# Nanobody variants against a bacterial globin

The target is a bacterial globin: MELSDEQKELFASYRVGDTQYQLAGGEEGCFKLANDFYDQMETLEETQHILSLHPNNLEESRDKLARFLCFYLNGPHLYQEKYGNIQLGAAHAHIPIGSAERDAWLFCMARALDAQPWDQNFKEFLFIRFQTPAHRIQNRP

The starting binder is a nanobody, numbered sequentially along its chain: QLQLVESGGGLVQAGGSMRLSCAASRNIRDYDVGWHRQAPGKQRELVAKIFYVLTDYADSVKGRFTISRDNTKNTVYLQMNSLKVEDTAVYYCAASHMVTKEEYWGQGTQVTVSS

A model of the two together, with the target as the first chain:
Amino acid sequence: MELSDEQKELFASYRVGDTQYQLAGGEEGCFKLANDFYDQMETLEETQHILSLHPNNLEESRDKLARFLCFYLNGPHLYQEKYGNIQLGAAHAHIPIGSAERDAWLFCMARALDAQPWDQNFKEFLFIRFQTPAHRIQNRP
Amino acid sequence: QLQLVESGGGLVQAGGSMRLSCAASRNIRDYDVGWHRQAPGKQRELVAKIFYVLTDYADSVKGRFTISRDNTKNTVYLQMNSLKVEDTAVYYCAASHMVTKEEYWGQGTQVTVSS
């Protein structure tokens, strides 16, 4: 799949400095996205399997995702400050994560992005960016 | 159940333009949506697809056809320019859910390109 020339220029502008972090509303916005993501996961029938791969208490999962988002959007390294180096593949190596789990995760993120008061082009840009970590965690077909 | 209804087909002269619409009965944000076509005696083929802002096209229509989406209207469009006689076919809208992979199809709209 490909982007238009106009979209390429716009998306390139999002990558300048901490623009993604600021457009997401900084720390508060990243944390809101992470919490909305897990709220969606708890309620959507399509995501119940990936929910079952989490501890019963999601507080740490929410905090880890929220802090990862701050880093991933070129904001403060809040994940590293609290949890150390980000090692997505190694951290998930003993959990079976195939394409079904990856696609359910991305579906959950799409629903969480839809809930944000952000420009549609920015939401679509972020969804594309989230393909990378989702595929990085996948360890089975 | 997701229902898809195509419209906008008809007769057009070669070199002309036509716009197809695919109206969905509910929100399509979670679906890969595409246009397929089937000419008489041929197998159905993918023409274009869209997921978010990402698009893909069959080589035979690149540069002539444009797929687009309006989520507020739950509608996907196919703008067809520089039409050729070989574009004559029944055009179908199809959607595939990104998680369950369940497919939904419209009933088709005829496009006839005359020389």

All structures and binding effects here are computed, not measured.

## 1. Y57H

Q: Is the Y57H variant a gain, a loss or neutral for predicted binding?

A: Neutral. The binder's Tyr57, in CDR2, has no lasting contact with the target, and histidine only grazes the target's Glu2. A position so peripheral probably has little to contribute. The starting design remains the baseline.

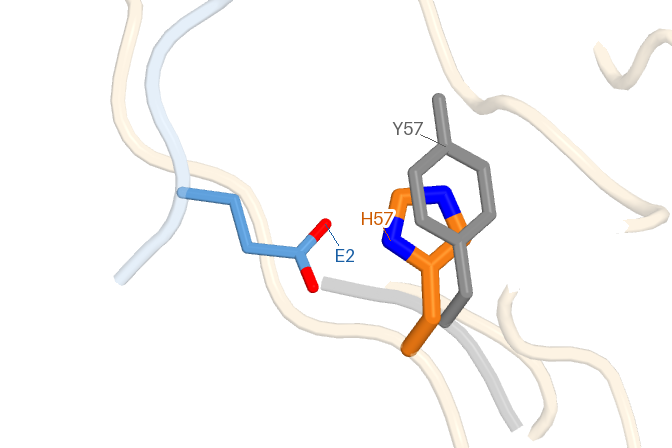
Y57H beside the target's Glu2, with the old side chain in gray, the new one in orange and the target in blue. In every panel, a dashed line is a polar contact in that particular model; a bond that most other predictions lack is treated as absent in the text.

## 2. V53P

Q: Is V53P expected to make the binder stick better to the target?

A: No, predicted binding stays roughly where it was. In CDR2, Val53 rests against the target's Gln7, Phe11 and Glu124, with a backbone hydrogen bond to Glu124. With proline the binder shifts, bonding instead to the target's Gln120 and lying against Lys123, Glu124 and Phe127. The new contacts seem to offset the lost ones, and the change is not kept.

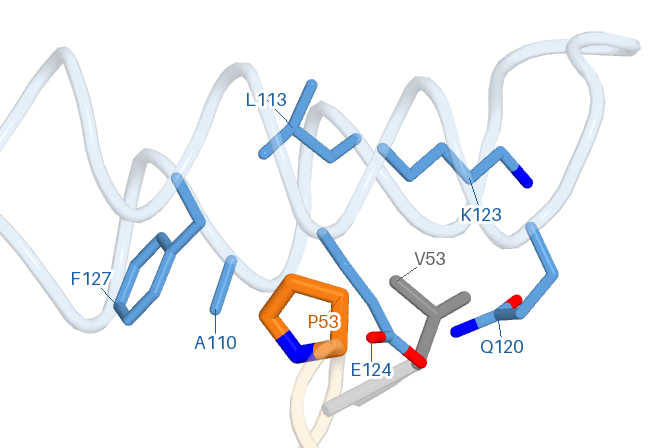
V53P with the target's Gln120, Lys123, Glu124 and Phe127, the old binder laid onto the new pose.

## 3. Y52R+T55Q+Y57H

Q: Does Y52R+T55Q+Y57H make this binder stickier?

A: Yes, it is predicted to be stickier. Arg52 keeps the tyrosine's packing against the target's Glu124 and Phe127, and its positive charge adds salt bridges to Asp114 and Glu124. The binder's Gln55 retains a backbone hydrogen bond with the target's Glu2 and reaches Ser4. Its His57 makes no lasting contact, and its Val53 loses the hydrogen bond to Glu124. The salt bridges are a plausible cause, but this variant cannot separate the changes. All three enter the baseline.

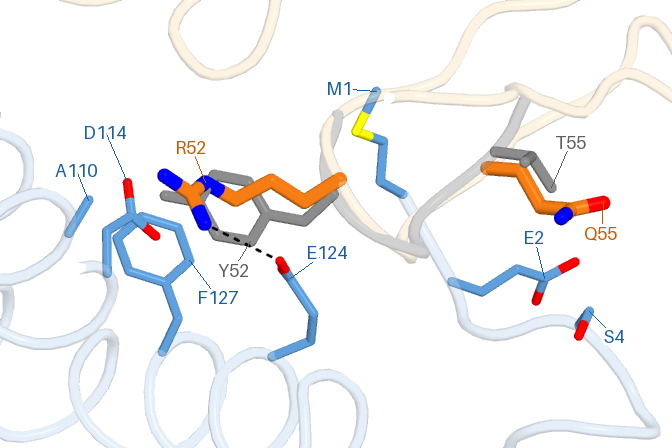
Y52R and T55Q among the target's Glu2, Ser4, Asp114, Glu124 and Phe127.

## 4. F51W+R52K+L54S

Q: What would you expect F51W+R52K+L54S to do to binding strength, if anything?

A: Probably weaken it greatly. No reliable bound structure emerges. In the baseline, the binder's Phe51 lies against the target's Met1 and Phe127, and its Leu54 against Met1, Glu2, Leu3 and Ile128. A bulkier ring, a small polar serine and a shorter cation at 52 could each disturb CDR2's fit. The baseline stands.

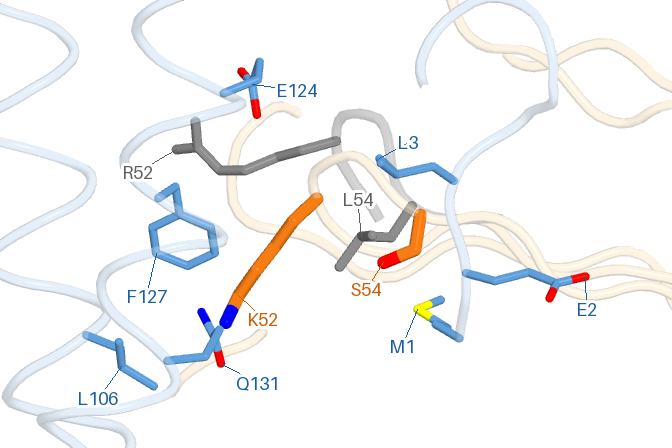
R52K and L54S laid onto the earlier design's pose, near the target's Met1, Leu3, Glu124 and Phe127.

## 5. F51R

Q: Which tag fits the F51R variant: better, worse or tie?

A: Worse, by a wide predicted margin. The binder can no longer be placed with confidence. Its Phe51 meets the target's nonpolar Met1 and Phe127, which likely make poor surroundings for a charged group. Phenylalanine stays.

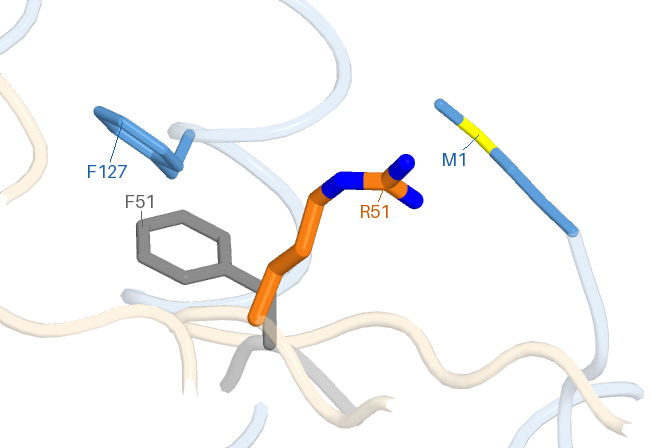
F51R next to the target's Met1 and Phe127.

## 6. I50D

Q: What does I50D do to binding?

A: It is predicted to impair binding severely. The binder's Ile50 only brushes the target's Met1, so contacts do not explain why the variant finds no dependable pose. A charge here may unsettle the nanobody's own structure at the base of CDR2. The change is dropped.

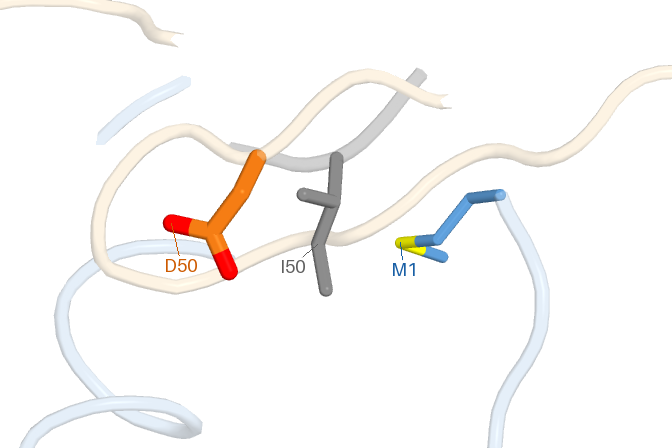
I50D and the target's Met1.

## 7. R52Q

Q: Should R52Q be labelled a gain, a loss or neutral?

A: A large predicted loss. Glutamine is long and polar but uncharged, so it cannot reproduce Arg52's salt bridges to the target's Asp114 and Glu124. The complex becomes uncertain, suggesting that this acidic patch favors a positive partner. Arginine is retained.

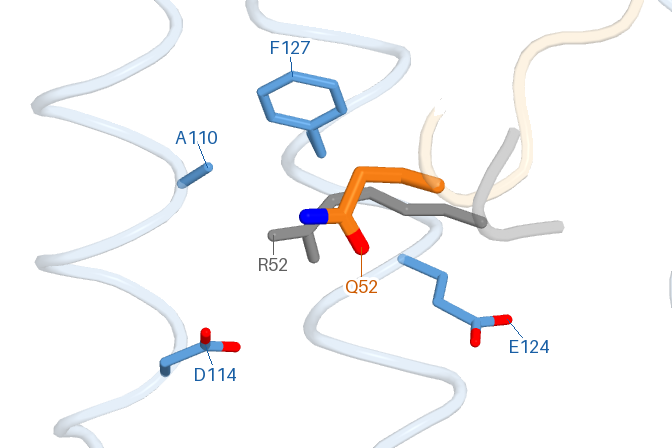
R52Q with the target's Ala110, Asp114, Glu124 and Phe127.

## 8. R29S+I50T+R52S

Q: In your view, does R29S+I50T+R52S help the binder stick?

A: No, it makes predicted binding much worse. The binder's Arg29, in CDR1, and Arg52 both pair with the target's Asp114, and serine has neither their charge nor their reach. That may be why no convincing complex forms, although I50T could contribute too. None of the changes is kept.

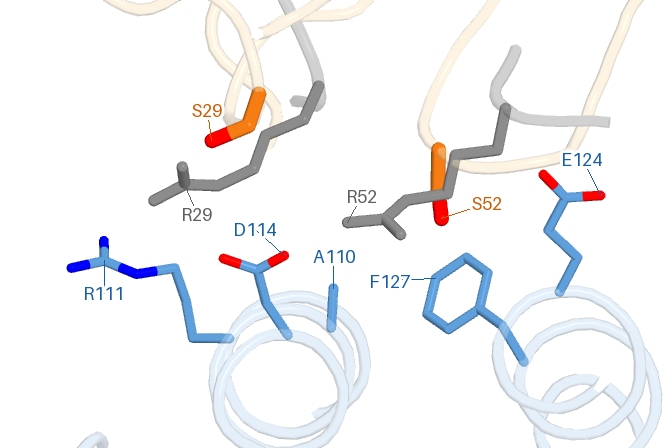
R52S and R29S near the target's Arg111, Asp114, Glu124 and Phe127.

## 9. M98P

Q: Is the binder stickier with M98P?

A: Yes, stickier as modelled. In CDR3, Met98 touches the target's Leu106 and Phe107, while proline keeps only Phe107. CDR2 also adjusts: Arg52 gives up the target's Glu124, salt bridge included, and gains Ala110, while the binder's Leu54 trades Ile128 for Phe127. These exchanges do not clearly explain the gain, but proline may stiffen CDR3 in a suitable shape. M98P joins the baseline.

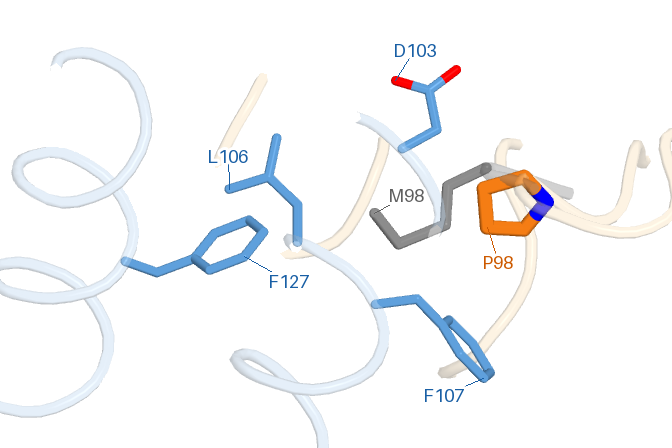
M98P with the target's Asp103, Leu106, Phe107 and Phe127.

## 10. L54I+P98A+K101E

Q: How would you expect L54I+P98A+K101E to affect the strength of binding?

A: It would probably weaken it sharply. The variant has no trustworthy pose. K101E replaces the binder's salt bridge partner for the target's Asp103 with a like charge. P98A frees the CDR3 backbone, and L54I reshapes a side chain that meets the target's Met1, Phe127 and Gln131. Any of these could be responsible, and the baseline is unchanged.

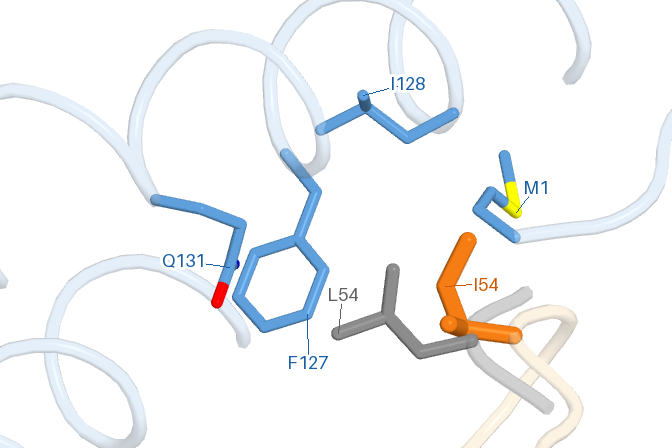
L54I laid onto the earlier design's pose, beside the target's Met1, Phe127, Ile128 and Gln131.

## 11. H97N

Q: Better, worse or tie: how does H97N compare with the baseline?

A: Worse in predicted binding. The ring of His97, in CDR3, sits against the target's Glu46 and Phe107. Asparagine makes a hydrogen bond to Glu46 but loses that packing, and the bond apparently does not make up for it. Histidine stays.

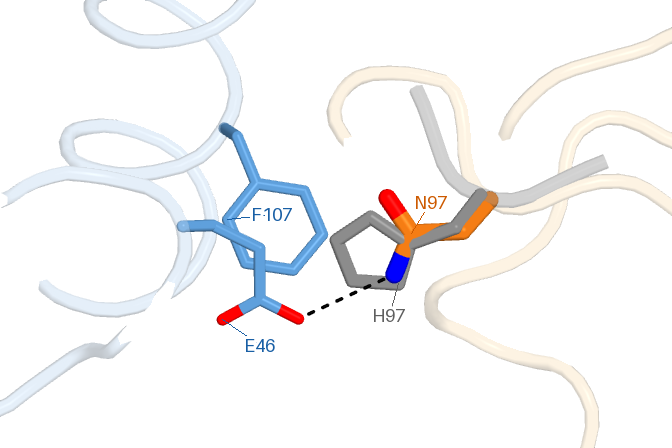
H97N with the target's Glu46 and Phe107.

## 12. H97D

Q: Can you explain what H97D does to binding?

A: It greatly impairs computed binding. No reliable placement is found. Like asparagine, aspartate lacks the ring, and it would also bring a negative charge toward the target's Glu46, which may account for the heavier penalty. The change is discarded.

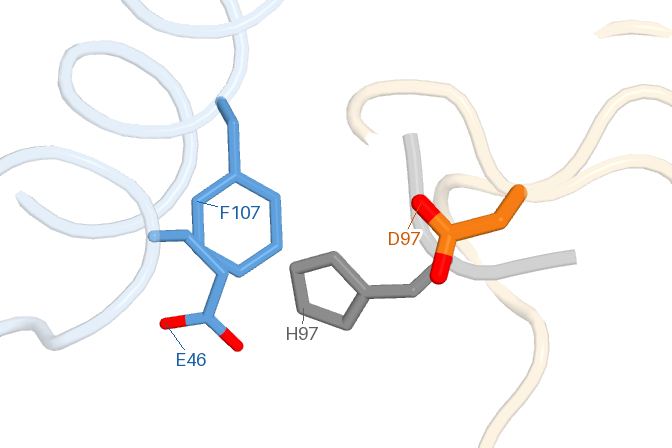
H97D with the target's Glu46 and Phe107.

## 13. R29K+V53D+H57A

Q: Does R29K+V53D+H57A count as a gain, a loss or neutral?

A: A predicted loss. The binder's Lys29 preserves the salt bridge to the target's Asp114, and its Ala57 gives up only a faint touch on Glu2. Its Asp53 loses valine's contact with the target's Ile128 and sits close to the negative Glu124. Repulsion there is the likeliest cause, though V53D is not tested alone. The baseline holds.

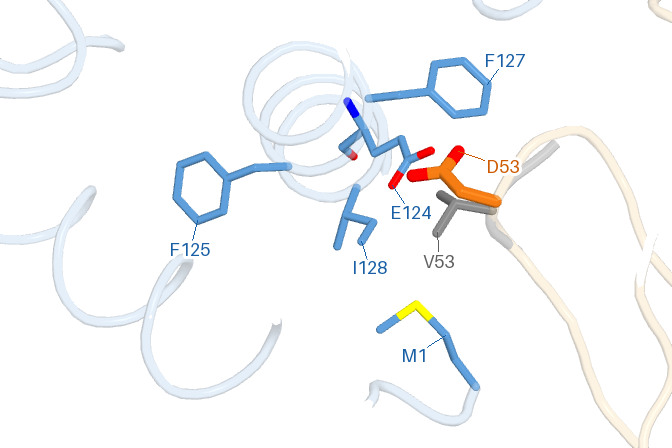
V53D near the target's Glu124, Phe125, Phe127 and Ile128.

## 14. Q55T

Q: Would you say Q55T makes the binder stick better?

A: Yes, it improves predicted binding. The change restores the starting threonine in CDR2. Both residues only skim the target's Met1 and Glu2, so local contacts do not explain the result. The binder's Phe51 does gain contact with the target's Ala110, perhaps because the branched threonine helps the loop settle. Thr55 is carried forward.

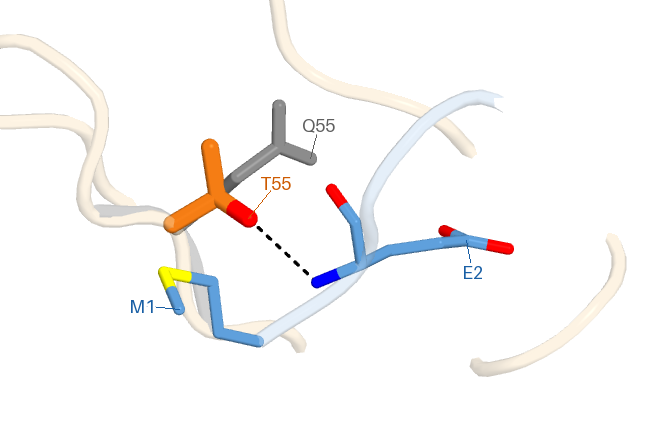
Q55T beside the target's Met1 and Glu2.

## 15. R52H

Q: Does R52H make this binder stickier to the target?

A: No, it is predicted to be far less sticky. Arg52 lies along the target's Ala110 and Phe127 and forms a salt bridge with Asp114. The shorter, mostly neutral histidine still meets Ala110 and hydrogen bonds to Asp114, but loses Phe127. The binder's Arg29 also loses its bridge to Asp114 and approaches the target's positive Arg111. A hydrogen bond seems a poor substitute for charge pairing here, and arginine stays.

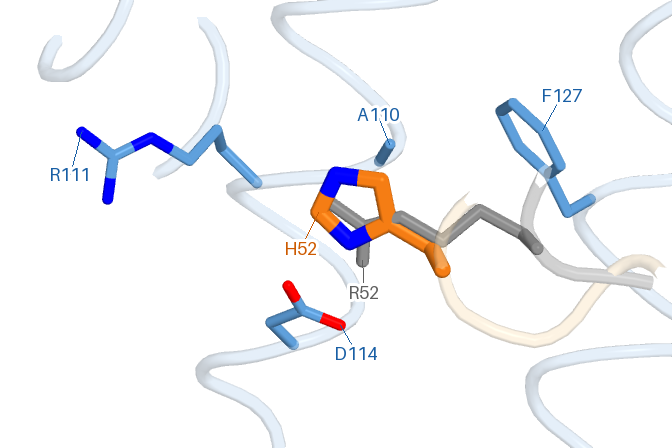
R52H among the target's Ala110, Arg111, Asp114 and Phe127.

## 16. D30K

Q: What effect, if any, should D30K have on binding strength?

A: It is expected to weaken it greatly. In CDR1, Asp30 rests on the target's Phe107 and pairs with Arg111, despite being near the negative Asp114. Lysine cannot form that pair and hardly reaches Phe107 or Arg111. The binder's Arg29 and Arg52 gain salt bridges to the target's Glu124, apparently without compensating. The change is not kept.

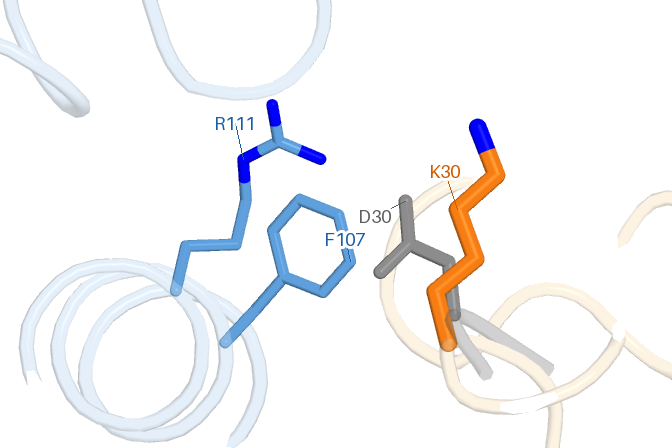
D30K with the target's Phe107 and Arg111.

## 17. D30L+F51Y+L54Y

Q: How would you tag D30L+F51Y+L54Y: better, worse or tie?

A: Far worse, by prediction. The binder's Leu30 touches the target's Phe107 and Arg111 but makes no salt bridge. Its Tyr51 keeps the target's Phe127 and loses Ala110, while its Tyr54 keeps Met1 and exchanges Phe127 and Gln131 for Ile128. Losing the pairing with Arg111 echoes D30K, but the tyrosines may share the blame. The baseline stands.

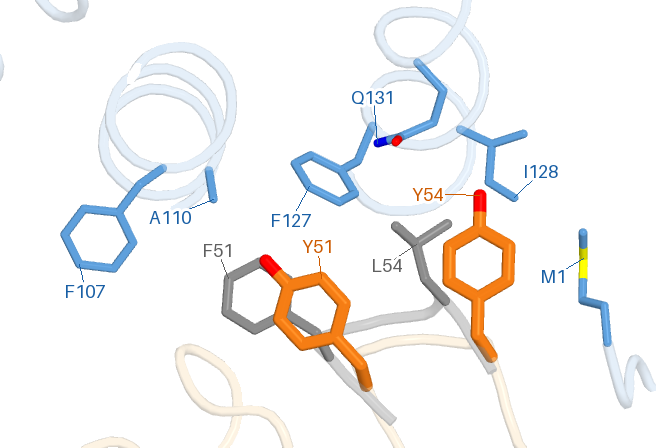
L54Y and F51Y among the target's Met1, Ala110, Phe127, Ile128 and Gln131.

## 18. R52Y

Q: What happens to binding with R52Y?

A: Predicted binding is badly impaired. The restored tyrosine touches the target's Ala110 but has neither arginine's salt bridge to Asp114 nor its contact with Phe127. This reversal isolates position 52 and supports the inference that Y52R drives the gain in variant 3. Arginine is kept.

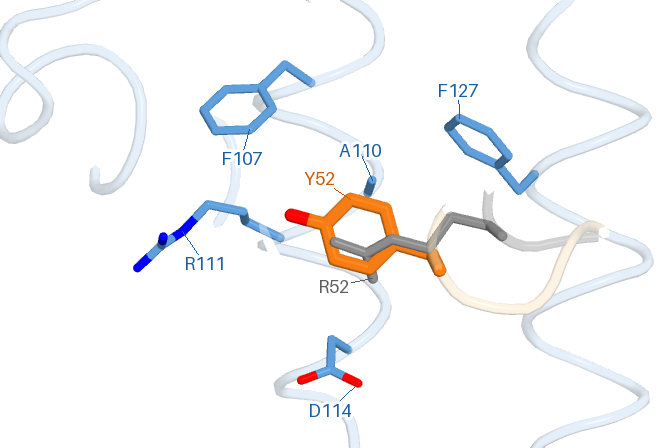
R52Y with the target's Phe107, Ala110, Asp114 and Phe127.

## The best design and what the target favors

The best design is variant 14, which carries Y52R+Y57H+M98P relative to the start. It has a confidently modelled interface and is predicted to bind far better than the starting nanobody.

Its sequence is: QLQLVESGGGLVQAGGSMRLSCAASRNIRDYDVGWHRQAPGKQRELVAKIFRVLTDHADSVKGRFTISRDNTKNTVYLQMNSLKVEDTAVYYCAASHPVTKEEYWGQGTQVTVSS

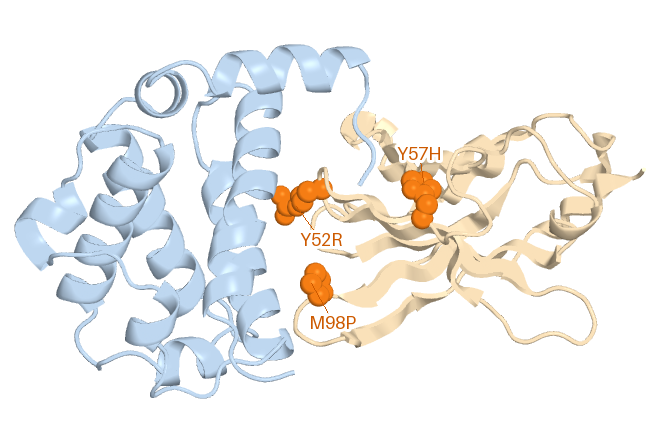
The whole final complex, with the target in pale blue, the binder in pale orange and the side chains that differ from the start as orange spheres.

The predictions favor complementary charges around the target's Asp114 and Arg111. At binder position 52 they favor arginine, which pairs with Asp114 while lying against the target's Ala110 and Phe127. Glutamine, histidine and tyrosine all fare far worse. The binder's Arg29 also pairs with Asp114, its Asp30 with Arg111 and its Lys101 with Asp103, although positions 29 and 101 are changed only alongside others.

They also favor nonpolar CDR2 side chains, Phe51, Val53 and Leu54, over the target's Met1, Ala110, Phe127 and Ile128. The evidence is firmest for Phe51, and position 53 tolerates proline in the starting design. In CDR3, the ring of His97, the rigid Pro98 and the unvaried Val99 gather around the target's Phe107. At the binder's edge, threonine is preferred to glutamine at 55, and tyrosine and histidine do about equally well at 57.

The predictions argue against putting arginine at binder position 51, removing the charge at 52 or reversing it at 30. They also disfavor acidic residues facing the target's own acids, most clearly at 97 and possibly at 53 and 101. Aspartate is best avoided at 50 as well, even though that position has almost no contact with the target.